A minibinder against the competence protein ComFB

The starting design was a 65-residue minibinder that laid its first helix against a largely helical surface of ComFB from Alicyclobacillus. No binding was measured; all structures and outcomes described here are computed predictions.

Target sequence: MRHVRNAMESIVEYIYESEITRLHKMKCNCDQCVSDVFALALNHLPPRYVSTSVGEAFVETMVMDIQLKLDVVRELMMAVVTVENNPRHD

Starting design: NNKPPVGSKAWREVVEVIRRVYVGQLPNASEGEIDRFVADLVRQQGGDPADLKRLFLKLRREAAQ

Co-folded model of the target and the binder:
Amino acid sequence: MRHVRNAMESIVEYIYESEITRLHKMKCNCDQCVSDVFALALNHLPPRYVSTSVGEAFVETMVMDIQLKLDVVRELMMAVVTVENNPRHD
Amino acid sequence: NNKPPVGSKAWREVVEVIRRVYVGQLPNASEGEIDRFVADLVRQQGGDPADLKRLFLKLRREAAQ
């Protein structure tokens, strides 16, 4: 689907950069390791499919929800622990 | 589902980041709000609610300095 995306992708990336990197230093932060973290976290979070900029604005206001933020933080940290223990370099 | 064992280093890392985000987001949370947060955290990650509440309150005091 060319005009549909999971808005959680942007939310996960935003929270990773704004919260996780500040509070936790991964041993490796290369593009592959970070992509593995995002993929693992996204696979454990309910998707939020959107197809318009209005839908994206609605999802962005959800980021102000402390419960959603904490759910994303939890899944990101679980993914970080998994990736740090099993890096997929090479 | 790959939840780290309670008390392990990995468990402490996950729980510590979650607690720090909560304190940063809600620095003046009431006792009732803290109790609800700790109960949810225990349900999701395990651990002893009294120990986690004590650590939360310690972190909040340190952040206030």

Along that helix, the binder's Ala10, Val14, Val17, Val21 and Tyr22 covered a hydrophobic strip formed by the target's Leu23, Leu70, Val73, Met77, Met78 and Val81. The binder's N-terminal loop rested on target Met78, and its second helix reached target Leu70 and Arg74. Each new design was made from the best so far, called the template, and compared with it.

After Gln25Asn, predicted binding rose above that of the starting design. At the end of the first helix, the glutamine had touched target Ile66 and Lys69 and hydrogen-bonded to the lysine. Asparagine kept the bond and the Ile66 contact, perhaps at less cost in side-chain freedom because it is shorter. This design became the template.

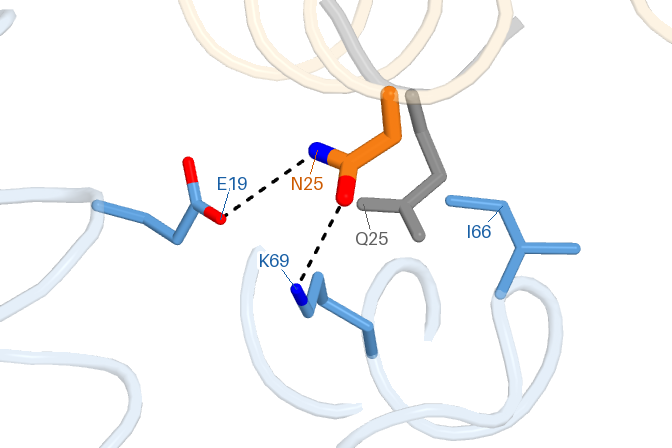
Gln25Asn beside target Glu19, Ile66 and Lys69, with the old side chain gray, the new one orange and target residues blue. Only one of the repeated predictions is pictured each time, with dashes for its possible hydrogen bonds; the text follows the consensus of the predictions, so the two can differ.

With Glu13Gln in place, the target was predicted to be engaged better than by the template. The glutamate, on the first helix, had lain close to target Glu84, whereas the neutral glutamine only grazed that residue and target His24, Met77 and Val81. Relief of charge repulsion was the likely benefit, and the edit was kept.

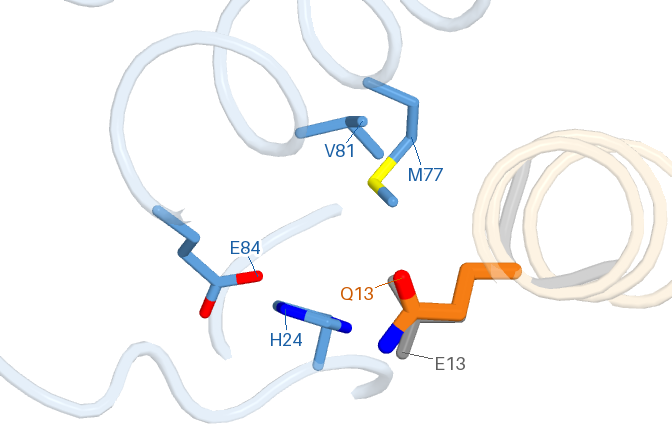
Glu13Gln with target His24, Met77, Val81 and Glu84.

For Pro4Lys+Ala10Leu, binding was expected to be far weaker than the template's. The loop proline had rested on target Met78 and the helical alanine on target Val81, but the variant could not be placed reliably. A loosened loop or a crowded helix face might have been responsible, and both edits were dropped.

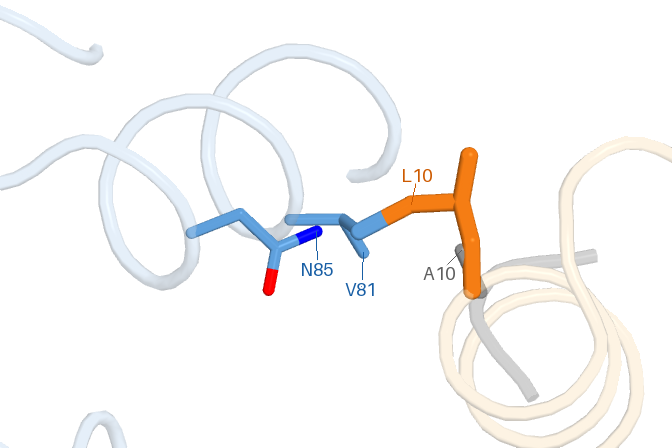
Ala10Leu with target Val81 and Asn85.

After Ala10Asp+Val14Phe, the binder was predicted to bind far more loosely, and the template stood. Ala10 had faced target Val81, and Val14 had lain against target Met77 and Met78. No dependable binding geometry emerged. Either a charge or a bulky ring could plausibly have disrupted this close hydrophobic fit.

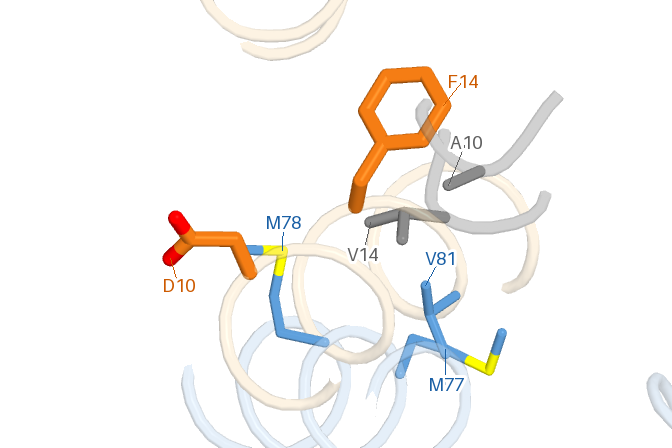
Ala10Asp+Val14Phe laid onto the earlier design's pose, with target Met77, Met78 and Val81.

Val21Phe diminished predicted binding and was discarded. The valine had nestled among target Glu19, Lys69, Leu70 and Val73. The ring kept these neighbours and reached target Ile66, but the binder's Asn25 lost its hydrogen bond to Lys69. The added bulk apparently disturbed the polar contact one helical turn away.

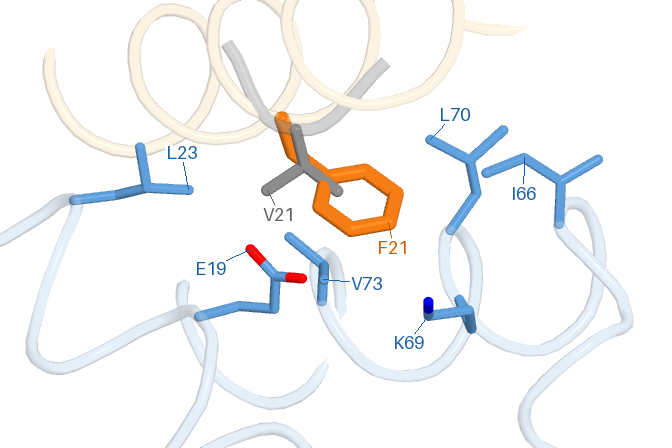
Val21Phe among target Glu19, Leu23, Ile66, Lys69, Leu70 and Val73.

Set against the template, Lys3Pro+Val23Ile was computed to bind better, and both edits were carried forward. The loop lysine had leaned on target Met78, which the proline only brushed, while position 23 on the first helix had no lasting target contact in either form. The contacts did not explain the gain, though proline may have stiffened the loop or isoleucine steadied the helix.

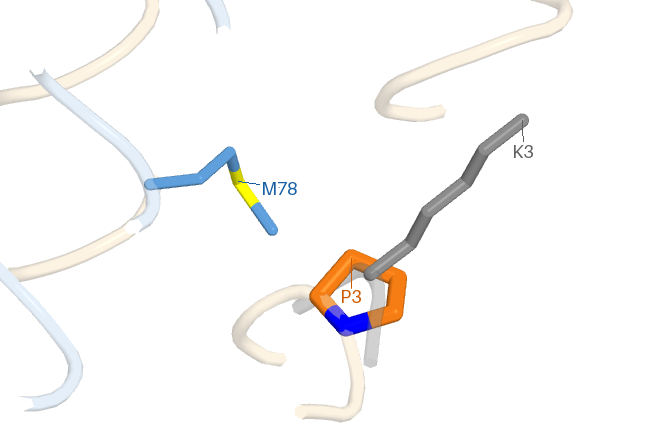
Lys3Pro beside target Met78.

After Asn25Glu+Asn28His, predicted binding fell steeply, and the design was set aside. Asn25 had touched target Ile66 and bonded to target Lys69, whereas Asn28 lay in a loop with no regular partner on the target. The variant's position was too uncertain to reveal new contacts. Position 25 was the more natural suspect, but the pair could not establish that.

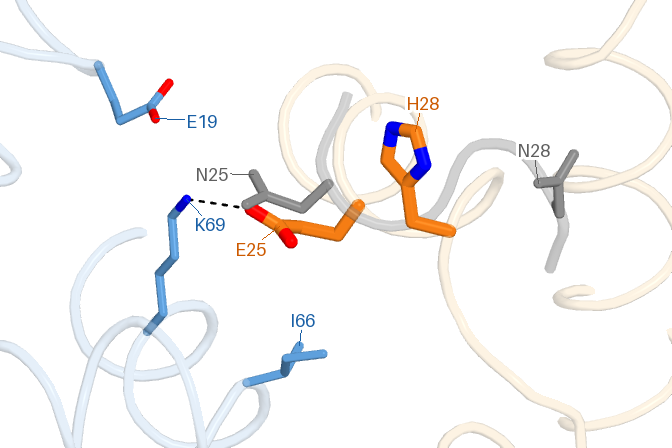
Asn25Glu+Asn28His with target Glu19, Ile66 and Lys69.

With Val14Phe+Val21Leu, modelled engagement was far worse than the template's, and neither edit was kept. Both valines had sat in the hydrophobic strip, Val14 on target Met77 and Met78, and Val21 on target Glu19, Leu70 and Val73. No convincing complex formed. Larger side chains may have held the helix off the surface, although neither edit was tested alone.

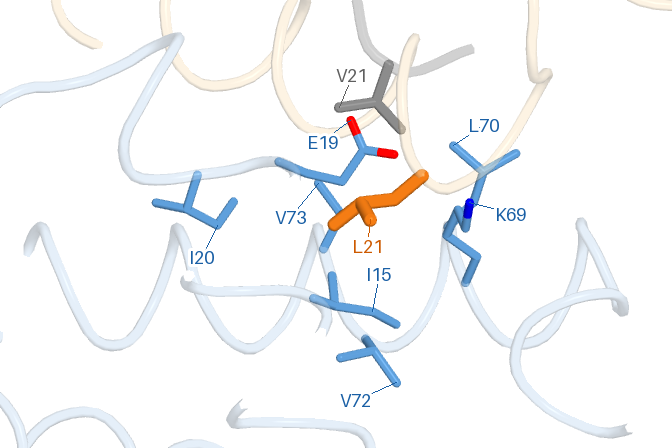
Val21Leu laid onto the earlier design's pose, with target Glu19, Lys69, Leu70 and Val73.

For Asn25Glu alone, expected binding was far weaker, so the template remained. The asparagine's contacts with target Ile66 and Lys69 gave way to no reliable arrangement, and this edit was thus enough to produce a loss like that of Asn25Glu+Asn28His. Glutamate might have seemed a natural partner for the lysine, but target Glu19 was also nearby and may have repelled it.

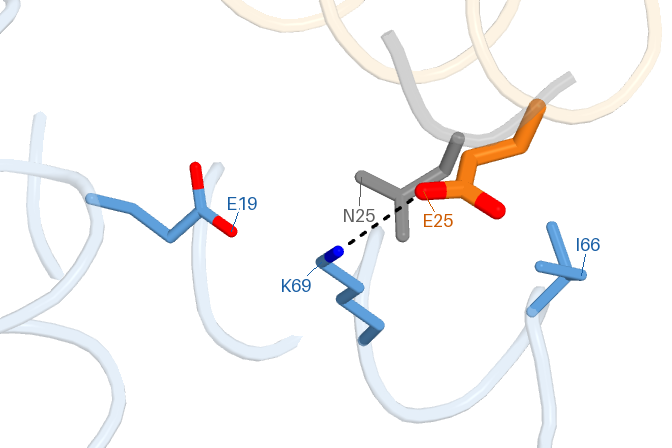
Asn25Glu with target Glu19, Ile66 and Lys69.

After Glu33Gln, the binder was predicted to hold the target far more loosely, and the edit was rejected. This residue of the second helix had made no persistent target contact, yet the variant had no well-defined placement. The interface offered no explanation; an effect on the binder's own fold was one possibility.

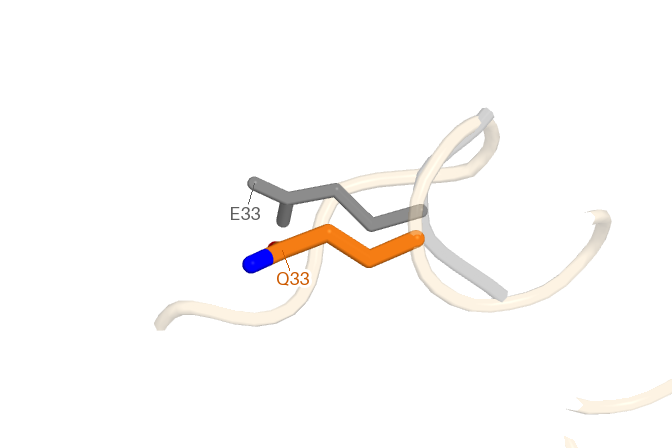
Glu33Gln laid onto the earlier design's pose, with no target residue close enough to be drawn.

Arg19Ile+Leu26Lys enhanced predicted binding and gave the next template. Binder position 19, on the first helix, stayed out of steady contact with the target. In the following loop, Leu26 had packed against target Ile66, which the lysine merely skimmed, while the binder's Val21 regained contact with target Lys69. The helix may have settled a little differently, but neither edit could be credited separately.

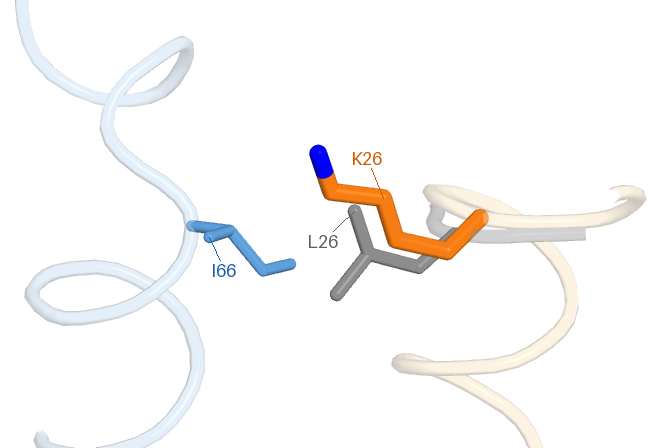
Leu26Lys beside target Ile66.

Compared with the template, Pro3Ile+Arg20Glu was about equal in computed binding and was not adopted. Isoleucine lay on target Met78, as the proline by then did, and glutamate replaced arginine against target Leu23. The binder's Asn1 gained a hydrogen bond to target Glu75 without net benefit. Since the Leu23 contact survived a charge reversal, it probably relied on the side chain's carbon stem.

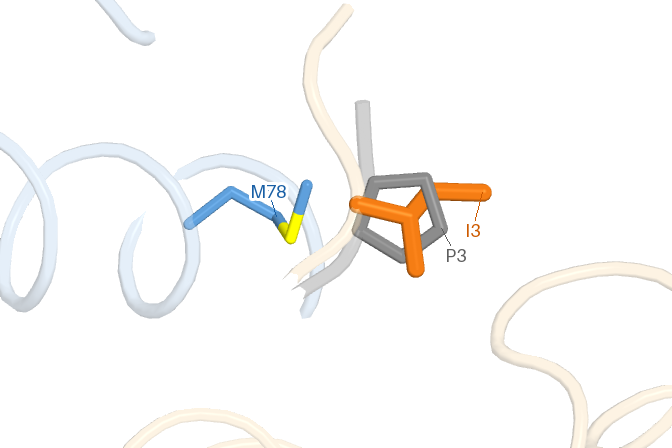
Pro3Ile beside target Met78.

After Asn25Gln+Lys26Leu, predicted binding moved neither clearly up nor down, and the template was retained. Both edits restored starting residues. Glutamine kept the bond to target Lys69 and added hydrogen bonds to the backbone of target Val63 and Met64. Leucine lay against target Ile66 again, but the binder's Asn1 lost contact with target Met78. Asparagine's earlier advantage therefore seemed to depend on its surroundings.

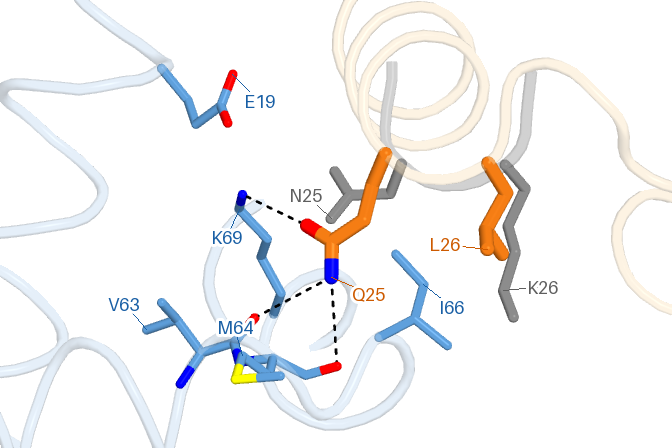
Asn25Gln+Lys26Leu with target Glu19, Val63, Met64, Ile66 and Lys69.

With Asn1Tyr+Gln13His in place, predicted engagement was worse than the template's, and the pair was dropped. The terminal tyrosine kept the asparagine's contacts with target His44 and Met78, reached target Leu40 and hydrogen-bonded to target Glu75. Histidine added a hydrogen bond to target His24, which the glutamine had only touched. However, the binder's Val14 lost contact with target Val81, suggesting that gains at the rim came at the expense of central packing.

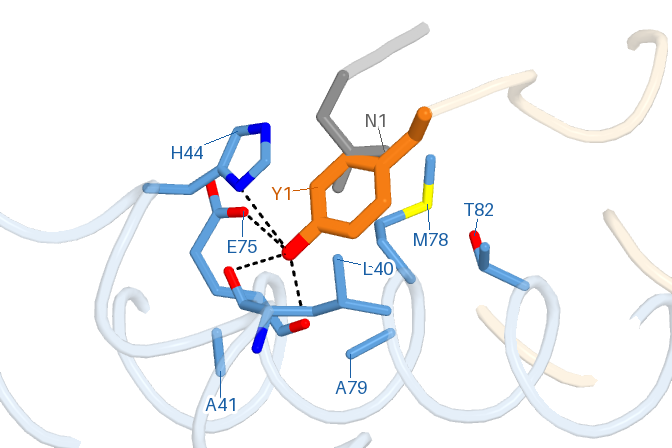
Asn1Tyr with target Leu40, His44, Glu75, Met78 and Thr82.

For Lys26Arg, binding was expected to be on par with the template's, and lysine stayed. Arginine lay more fully against target Ile66, and the binder's Tyr22 also came into contact with it. Extra packing at this edge of the interface appeared to count for little.

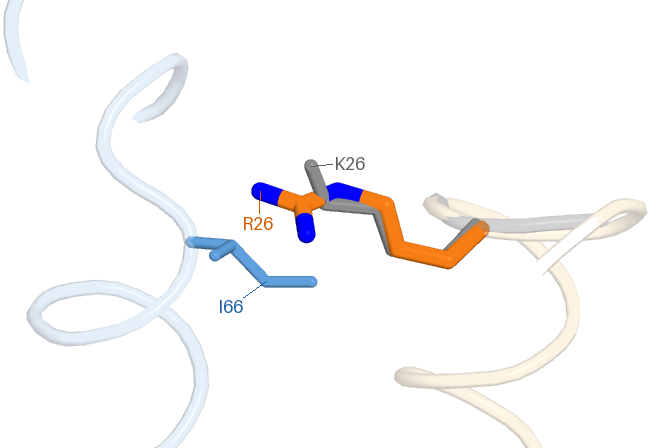
Lys26Arg beside target Ile66.

After Gln44Glu, the binder was predicted to bind much as before, and the edit was not taken up. On the second helix, the glutamine had lain against target Arg74 and hydrogen-bonded to it; glutamate kept the packing and formed a salt bridge. The cost of stripping water from the new charge, or the nearness of target Asp71, may have offset the attraction.

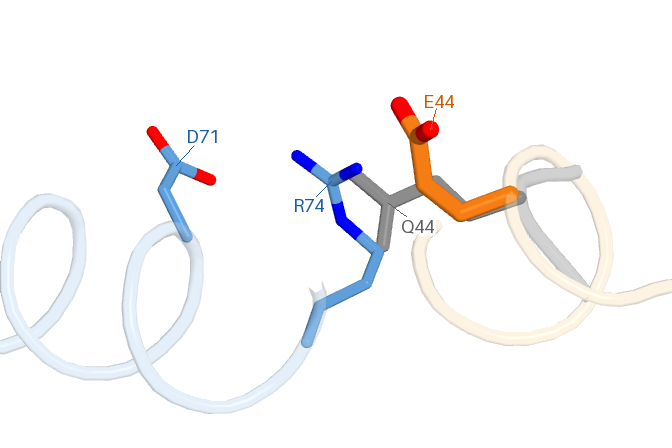
Gln44Glu with target Asp71 and Arg74.

The best design overall carried Lys3Pro+Glu13Gln+Arg19Ile+Val23Ile+Gln25Asn+Leu26Lys. It was predicted to bind far better than the starting design, through a confidently modelled interface.

Final design: NNPPPVGSKAWRQVVEVIIRVYIGNKPNASEGEIDRFVADLVRQQGGDPADLKRLFLKLRREAAQ

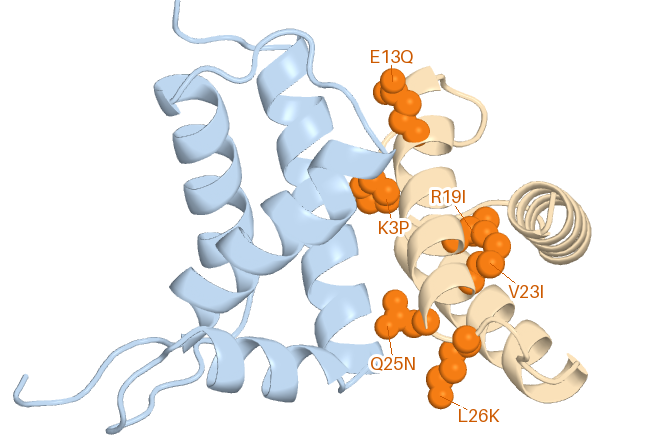
The final complex, with the target pale blue, the binder pale orange and side chains that differ from the start as orange spheres.

Taken together, the predictions favored a helix with compact hydrophobic side chains along the target's strip: binder Ala10 on Val81, Val14 on Met77 and Val81, Val17 on Leu23 and Met77, and Val21 on Leu70 and Val73. Every design that enlarged position 10, 14 or 21 fared worse, although only Val21Phe was tested singly. The binder's Pro3 and Pro4 covered target Met78, Tyr22 and Phe37 covered target Leu70, and Ile18, Gln44 and Gln45 flanked target Arg74. Of these, only positions 3, 4 and 44 were varied.

At the polar margins, the predictions favored neutral amides, with binder position 13 uncharged near target Glu84 and position 25 hydrogen-bonded to target Lys69. They argued against glutamate at either site, and for keeping the binder's Glu33 despite its lack of target contacts. Binder positions 3, 20, 26 and 44 appeared more tolerant, and extra contacts at the rim did not in themselves improve predicted binding.